# Tuning a nanobody against a DUF448 protein

The target is a DUF448 domain-containing protein from Heimdallarchaeum, or possibly one domain of it.

Target sequence: MKPPICVICGKRFSPGTGDIIYFKETEEVKEWNKKMEREGRVGHPINAEWFCNEHLEQASKLRDLPIQEAMAKLKLIYSSKEN

Starting nanobody, numbered sequentially along its chain: EVQLVESGGGLVQPGGSLRLSCAASGRTDSIFAEAWFRQAPGQEREFVAGIRLLGPRRLYADSVRGRFTNSRDNSKNTLYLQMNSLRAEDTAVYYCAASTDYRRLEFTGEEDFNYWGQGTLVTVSS

Here is the predicted structure of the unmutated complex.
């Protein structure tokens, strides 16, 4: 079992120092995830990503959005400030 | 779809500086990483510098580390490459590239990028 990696900062974290967020399942996402399960694919659903405790609060506020929209908003929050 | 337009190339003496720009337009909300690549005559295109837009992460090729600085003006969707202490081996066509994949933390291969600009020529010559 590999430690999860935060999709925002790229750091690995221990259980209890972060969590997975499942974003809104669109119909397209539901069909894709069912196909992957039938094909025996290992891993989390395409509407889900891991966040460490530092980034979890902002991500969880966006869970009612499809993942692509949520990631676009997280990009605005967590864009690199270094020009 | 996303369009990328590079500018700022030109002729410069060794030791000189140039600043390249890459203006992005279109569906820029779908971009999660941007990079500069370069191609010298007879060579394969190589990664120069990249910036991840989701979380702070910058990558540089070893050959440019300490001399080139990648930066971005998010309000203008414009990527910049400040090139200092230029050398003859920096002569190349420089390309801007953009990726829609927010999951990648390592994005130094051409295959990691969905959109490409037309290129801008940088010549470093005495």
């Amino acid at each position: 079992m590999k430690p999860p990696i935060c999709v925002i900062c790229g750091k690995r974290f221990s259980p209890g120092t972060g969590d997975i967020i499942y974003f809104k399942e669109t119909e397209e996402v539901k069909e894709w995830n069912k196909k992957m399960e039938r094909e025996g694919r290992v891993g989390h659903p395409i509407n889900a990503e891991w966040f460490c405790n530092e980034h979890l609060e902002q991500a969880s506020k966006l869970r009612d959005l499809p993942i692509q929209e949520a990631m676009a908003k997280l990009k605005l929050i967590y864009s690199s400030k270094e020009n | 779809e996303v369009q990328l337009v590079e500018s700022g190339g030109g002729l410069v003496q060794p030791g000189g500086s140039l600043r390249l720009s890459c203006a992005a337009s279109g569906r820029t909300d779908s971009i999660f990483a941007e990079a500069w690549f370069r191609q010298a005559p007879g060579q394969e295109r190589e990664f120069v510098a990249g910036i991840r837009l989701l979380g702070p992460r910058r990558l540089y090729a070893d050959s440019v580390r300490g001399r080139f600085t990648n930066s971005r003006d998010n309000s203008k969707n414009t990527l910049y490459l400040q090139m200092n202490s230029l050398r003859a081996e920096d002569t190349a066509v420089y390309y801007c590239a953009a990726s829609t994949d927010y999951r990648r933390l390592e994005f130094t291969g051409e295959e990691d990028f969905n959109y490409w600009g037309q290129g801008t020529l940088v010549t470093v010559s005495s």

Every structure and outcome here is a computer prediction, and none has been tested in the laboratory.

## 1. Positions 34, 56 and 102

What happens when the nanobody changes from E to M at position 34, P to G at 56 and Y to W at 102? E34 has no steady target contact, P56 grazes the target's Y78 and S80, and Y102, in CDR3, rests on its E49, I67 and M71.

The design ranks better and becomes the template, the design that further mutations build on. W102 hydrogen-bonds to the target's E49 and packs against I67, Q68 and M71, while M34 and G56 make no steady contact. Tryptophan's broad ring and NH group plausibly suit this partly oily, partly polar patch, but any of the three mutations could contribute.

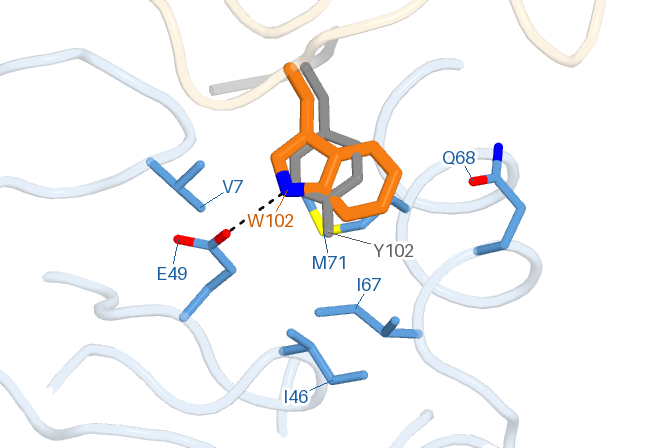
Y to W at position 102 near target E49, I67, Q68 and M71, with the old side chain gray, the new one orange and target residues blue. Here and below, any dashes link polar atoms that lie close in one sampled model; only those that persist from model to model count as bonds in the text.

## 2. Positions 52, 54 and 105

How does the template respond to R to D at position 52, L to D at 54 and L to K at 105? R52 hydrogen-bonds to the target's backbone at V7 and I8, L54 lies against its V7, I8, L74 and K75, and L105 meets its G10.

The result ranks far worse, with no reliable placement on the target. Aspartate cannot donate arginine's hydrogen bonds, and charges replace two oily contacts, so several causes are possible.

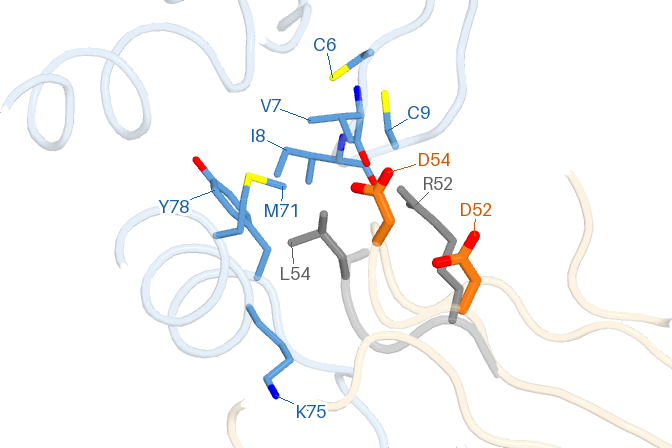
R to D at 52 and L to D at 54, overlaid on the template's pose near target V7, I8 and K75.

## 3. Position 55

What does G to N at position 55 do? This CDR2 glycine forms a backbone-to-backbone hydrogen bond with the target's Y78.

It ranks better and becomes the new template. N55 bonds to the backbone of target C9 instead, and the nanobody's L54 shifts from target V7 and I8 toward M71. The amide may give the loop a more useful anchor.

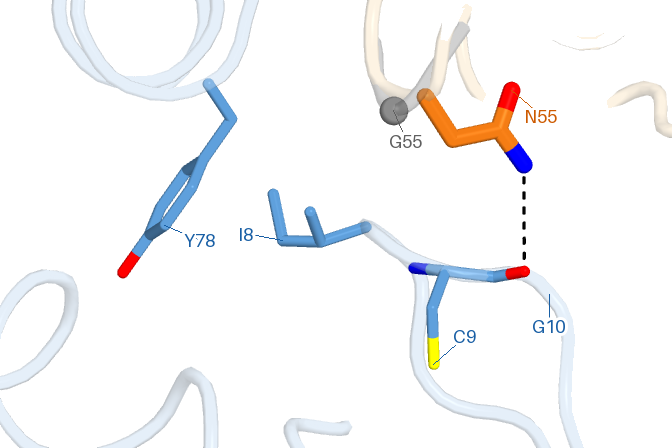
G to N at position 55, with target I8, C9, G10 and Y78.

## 4. Position 105

What comes of L to F at position 105, where the leucine touches the target's G10?

The ranking is about the same, so the template stays. F105 also reaches target I5 and V7, but the nanobody's R58 loses a salt bridge to target E82. A wider contact does not automatically bring a gain.

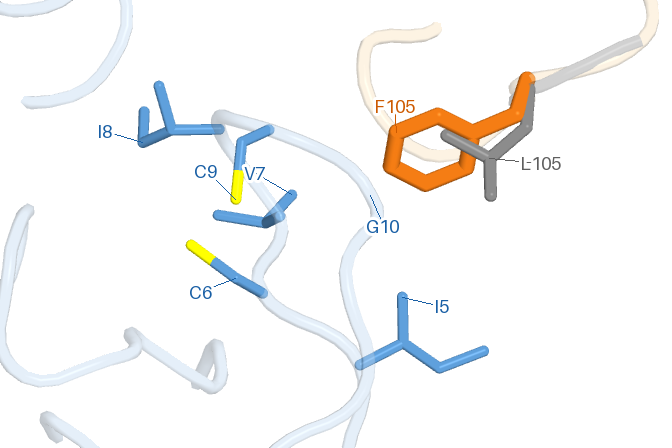
L to F at position 105, with target I5, V7 and G10.

## 5. Position 103

How does R to E at position 103 fare? The arginine lies against the target's E49 and forms a salt bridge with it.

This design ranks worse and is dropped. E103 finds a new salt bridge with target K2 but remains close to E49, and repulsion between the two acids probably outweighs that pairing.

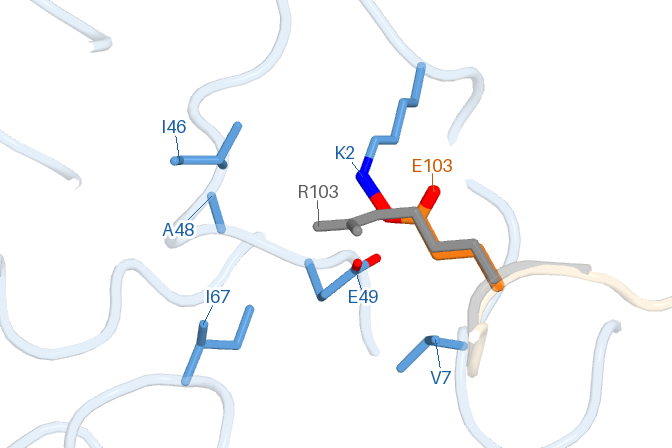
R to E at position 103, with target K2 and E49.

## 6. Position 53

Does L to I at position 53 matter, given that the leucine leans on the target's K75?

The ranking holds about level, and the template keeps its leucine. I53 leans on the same lysine, whose hydrocarbon stem seems to accept either shape.

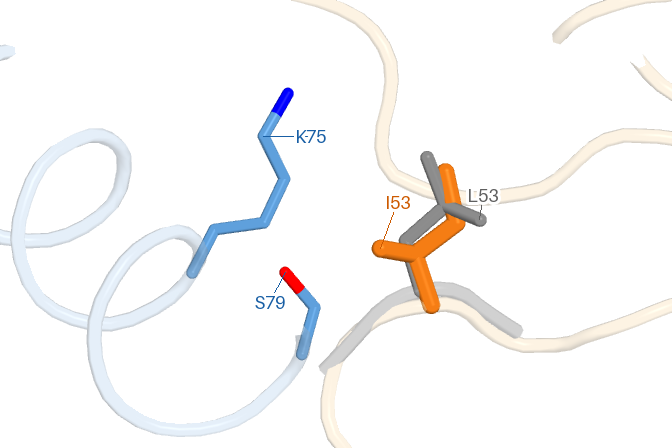
L to I at position 53, with target K75 and S79.

## 7. Position 58

What follows from R to N at position 58, where the arginine has a salt bridge with the target's E82?

Little changes in the ranking, and the template stands. N58 makes no steady target contact, which suggests that this bridge near the end of the target chain contributes little.

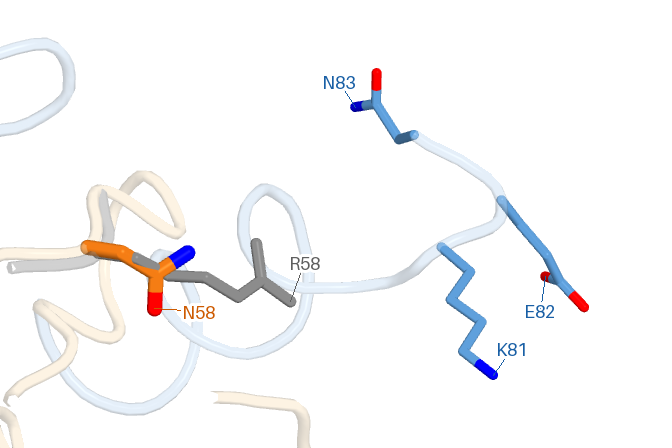
R to N at position 58, with target K81, E82 and N83.

## 8. Positions 28, 53 and 54

What is the effect of T to F at position 28, L to F at 53 and L to R at 54? The backbone of T28 bonds to the target's K75, L53 packs against that lysine, and L54 touches both it and M71.

The variant ranks far worse, and its position on the target is uncertain. Arginine beside a lysine could be repelled, and the new rings could crowd the site, but this step cannot separate those effects.

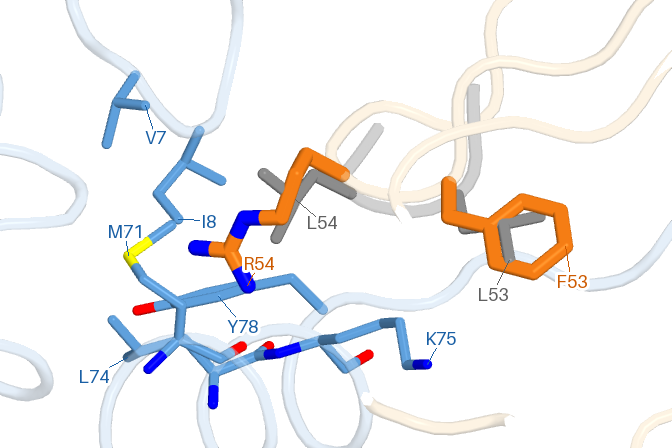
L to F at 53 and L to R at 54, overlaid on the template's pose near target M71 and K75.

## 9. Positions 29, 31 and 32

How does CDR1 take D to T at position 29, I to E at 31 and F to K at 32? D29 and I31 bond through their backbones to the target's K75, and F32 covers its M71 and K75.

The design ranks far worse and finds no dependable pose. Backbone bonds can survive a side-chain swap, so the trouble may be a changed loop shape or a positive charge where the ring sat.

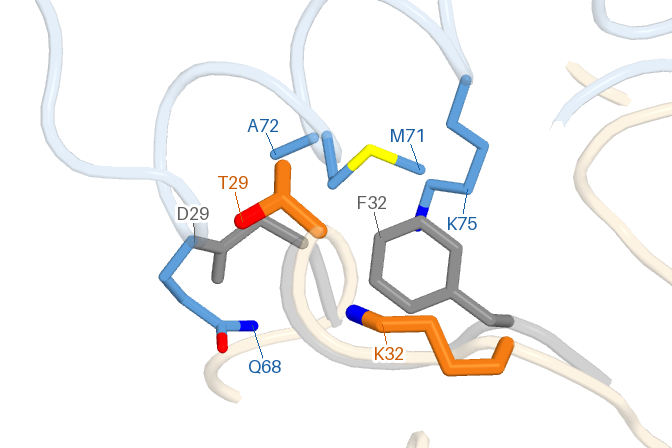
D to T at 29 and F to K at 32, overlaid on the template's pose near target M71 and K75.

## 10. Positions 32, 54 and 103

Where do F to L at position 32, L to Y at 54 and R to T at 103 lead? F32 and L54 both contact the target's M71 and K75, and R103 pairs with its E49.

They rank far worse, leaving no trustworthy arrangement of the complex. Shrinking one side chain and enlarging another may spoil the fit against the target helix, although the mutation at 103 could share the blame.

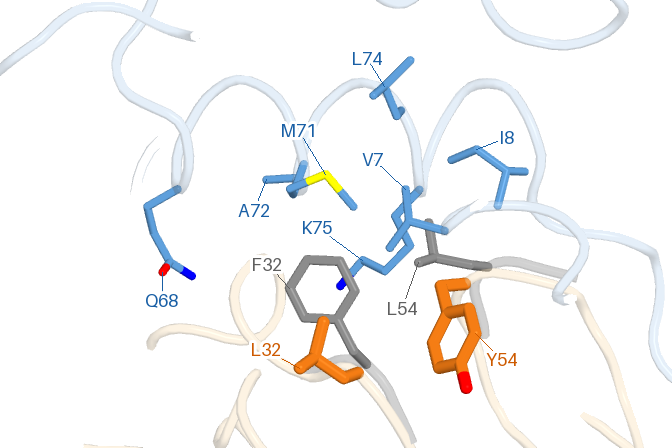
F to L at 32 and L to Y at 54, overlaid on the template's pose near target M71 and K75.

## 11. Position 58

What about Q's longer amide, with R to Q at position 58 replacing the partner of the target's E82?

It ranks about even with the template, which is retained. Like asparagine in step 7, Q58 has no steady target contact, further evidence that the salt bridge is dispensable.

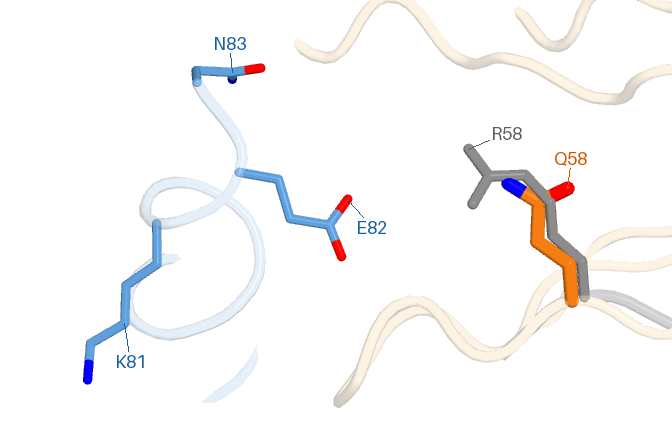
R to Q at position 58, with target K81, E82 and N83.

## 12. Positions 55, 56 and 102

What results from N to G at position 55, G to P at 56 and W to P at 102? N55 bonds to the target's C9 backbone, G56 brushes its S80, and W102 engages its E49, I67, Q68 and M71.

The combination ranks far worse. G55 returns to target Y78, P56 touches C9, and P102 keeps only Q68 and M71. Proline lacks tryptophan's reach and hydrogen-bond donor, a likely cost, but the gain from step 3 is also undone.

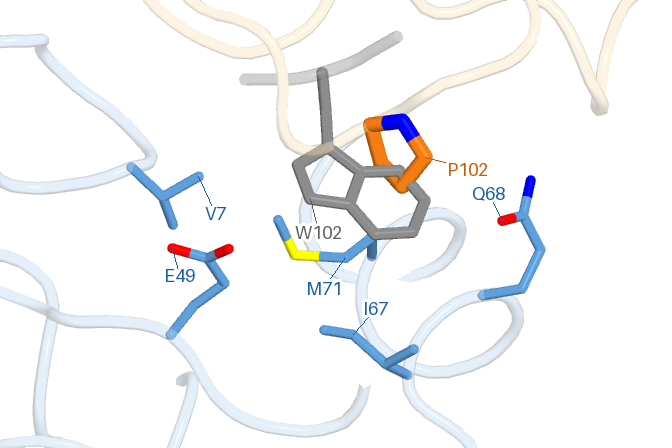
W to P at position 102, with target E49, I67, Q68 and M71.

## 13. Position 105

How does L to M at position 105 compare, at the leucine's contact with target G10?

There is no real change in rank, and the template remains. M105 touches target V7 as well as G10. With leucine, phenylalanine and methionine all comparable, this spot appears tolerant of different hydrophobic shapes.

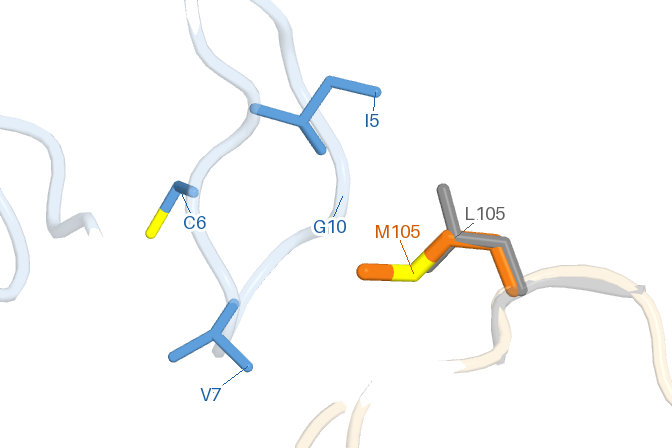
L to M at position 105, with target V7 and G10.

## 14. Position 52

What happens with R to T at position 52, where the arginine bonds to the target's backbone at V7 and I8?

This single mutation ranks far worse. T52 has no steady target contact, and the nanobody's L105 loses target G10. Threonine is probably too short to reach the backbone, and a new bond from the nanobody's N55 to target I8 does not make up the loss.

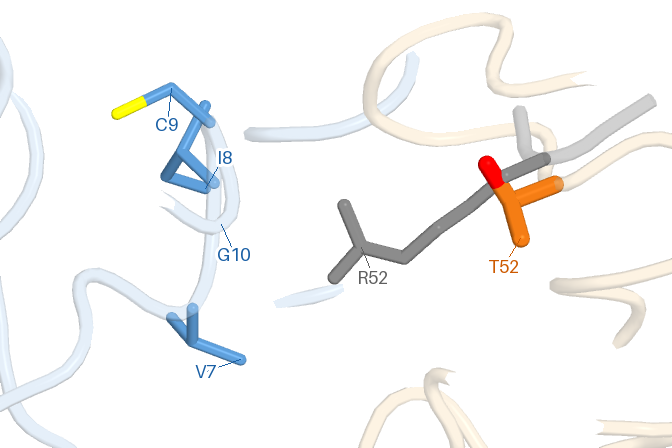
R to T at position 52, with target V7, I8, C9 and G10.

## 15. Positions 54, 102 and 110

How do L to I at position 54, W to Y at 102 and E to G at 110 fare together? L54 sits on the target's M71 and K75, W102 spans its E49, I67, Q68 and M71, and E110 has no steady contact.

The design ranks worse and is set aside. I54 touches target I8, L74 and K75, G110 stays uninvolved, and Y102 lacks the E49 hydrogen bond and the Q68 contact. That fits a preference for tryptophan without proving it.

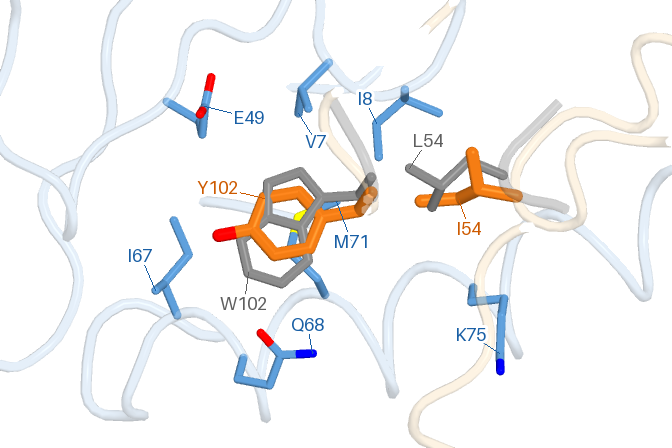
L to I at 54 and W to Y at 102, with target I8, E49, M71 and K75.

## 16. Positions 32, 51 and 103

What do F to H at position 32, I to R at 51 and R to V at 103 bring? F32 rests on the target's M71 and K75, I51 on its E82, and R103 pairs with its E49.

The ranking is far worse, and no convincing pose emerges. Histidine is more polar than phenylalanine, valine cannot bond to E49, and R51 might disturb CDR2. Any of these could be responsible.

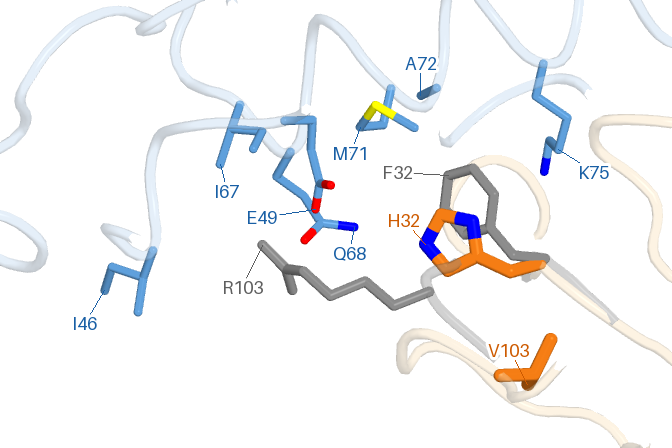
F to H at 32 and R to V at 103, overlaid on the template's pose near target E49, M71 and K75.

## 17. Position 103

What does R to N at position 103 do, at the salt bridge with the target's E49?

It ranks about the same, leaving the template in place. N103 hydrogen-bonds to both K2 and E49 on the target. Together with step 5, this suggests that a neutral polar partner can stand in for the positive charge, while a negative one does less well.

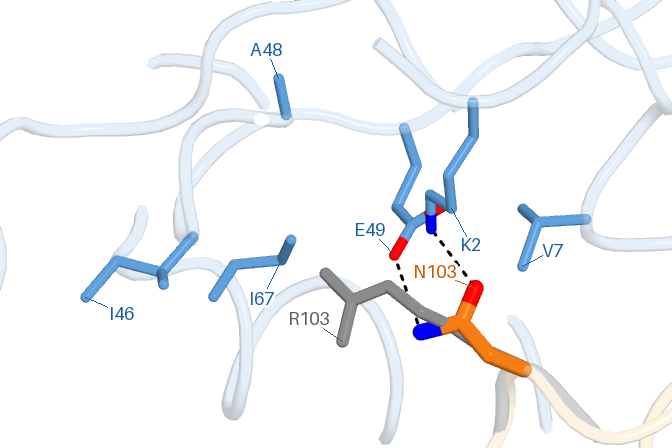
R to N at position 103, with target K2 and E49.

## 18. Positions 30, 31 and 52

What is the outcome of S to G at position 30, I to M at 31 and R to T at 52? S30 skims the target's Q68 and K75, the backbone of I31 bonds to K75, and R52 holds the target's backbone at V7 and I8.

This variant ranks far worse. G30 still grazes K75 and M31 keeps its bond, but T52 again lacks steady contact. Step 14 shows that the mutation at 52 alone can produce such a drop.

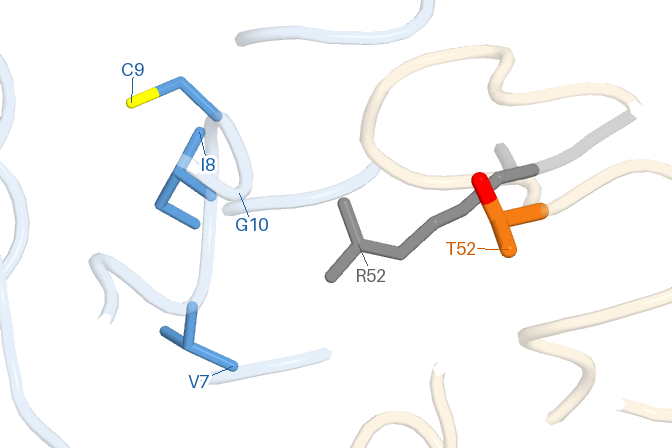
R to T at position 52, shown beside target V7, I8, C9 and G10.

## What the predictions favor

The best design is the template from step 3, carrying E to M at position 34, G to N at 55, P to G at 56 and Y to W at 102. It ranks better than the start, and its predicted interface is moderately confident.

Final sequence: EVQLVESGGGLVQPGGSLRLSCAASGRTDSIFAMAWFRQAPGQEREFVAGIRLLNGRRLYADSVRGRFTNSRDNSKNTLYLQMNSLRAEDTAVYYCAASTDWRRLEFTGEEDFNYWGQGTLVTVSS

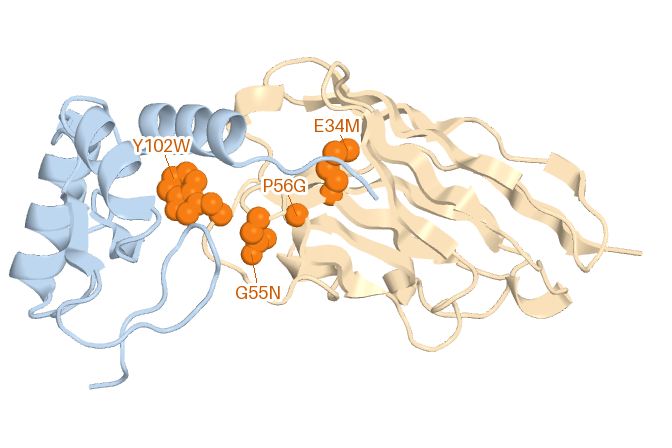
The whole final complex, with the target pale blue, the nanobody pale orange and side chains that differ from the start as orange spheres.

The predictions favor a nanobody that grips the backbone of the target's V7 to C9 loop, using a long hydrogen-bond donor, arginine, at position 52 and asparagine at 55. Single mutations support both choices.

Against the target helix bearing I67, M71 and K75, they favor hydrophobic side chains, namely F32, L54 and W102, with the CDR1 backbone bonding to K75. This evidence is less direct, because those positions change only in groups. Facing target E49, position 103 does well with arginine or asparagine.

There is more freedom elsewhere in the nanobody: position 53 accepts leucine or isoleucine, 105 takes several hydrophobic side chains, and 58 can do without its charge. The changes to avoid are shortening R52, placing an acid at 103 and, more tentatively, putting proline at 102 or charges at 32 and 54.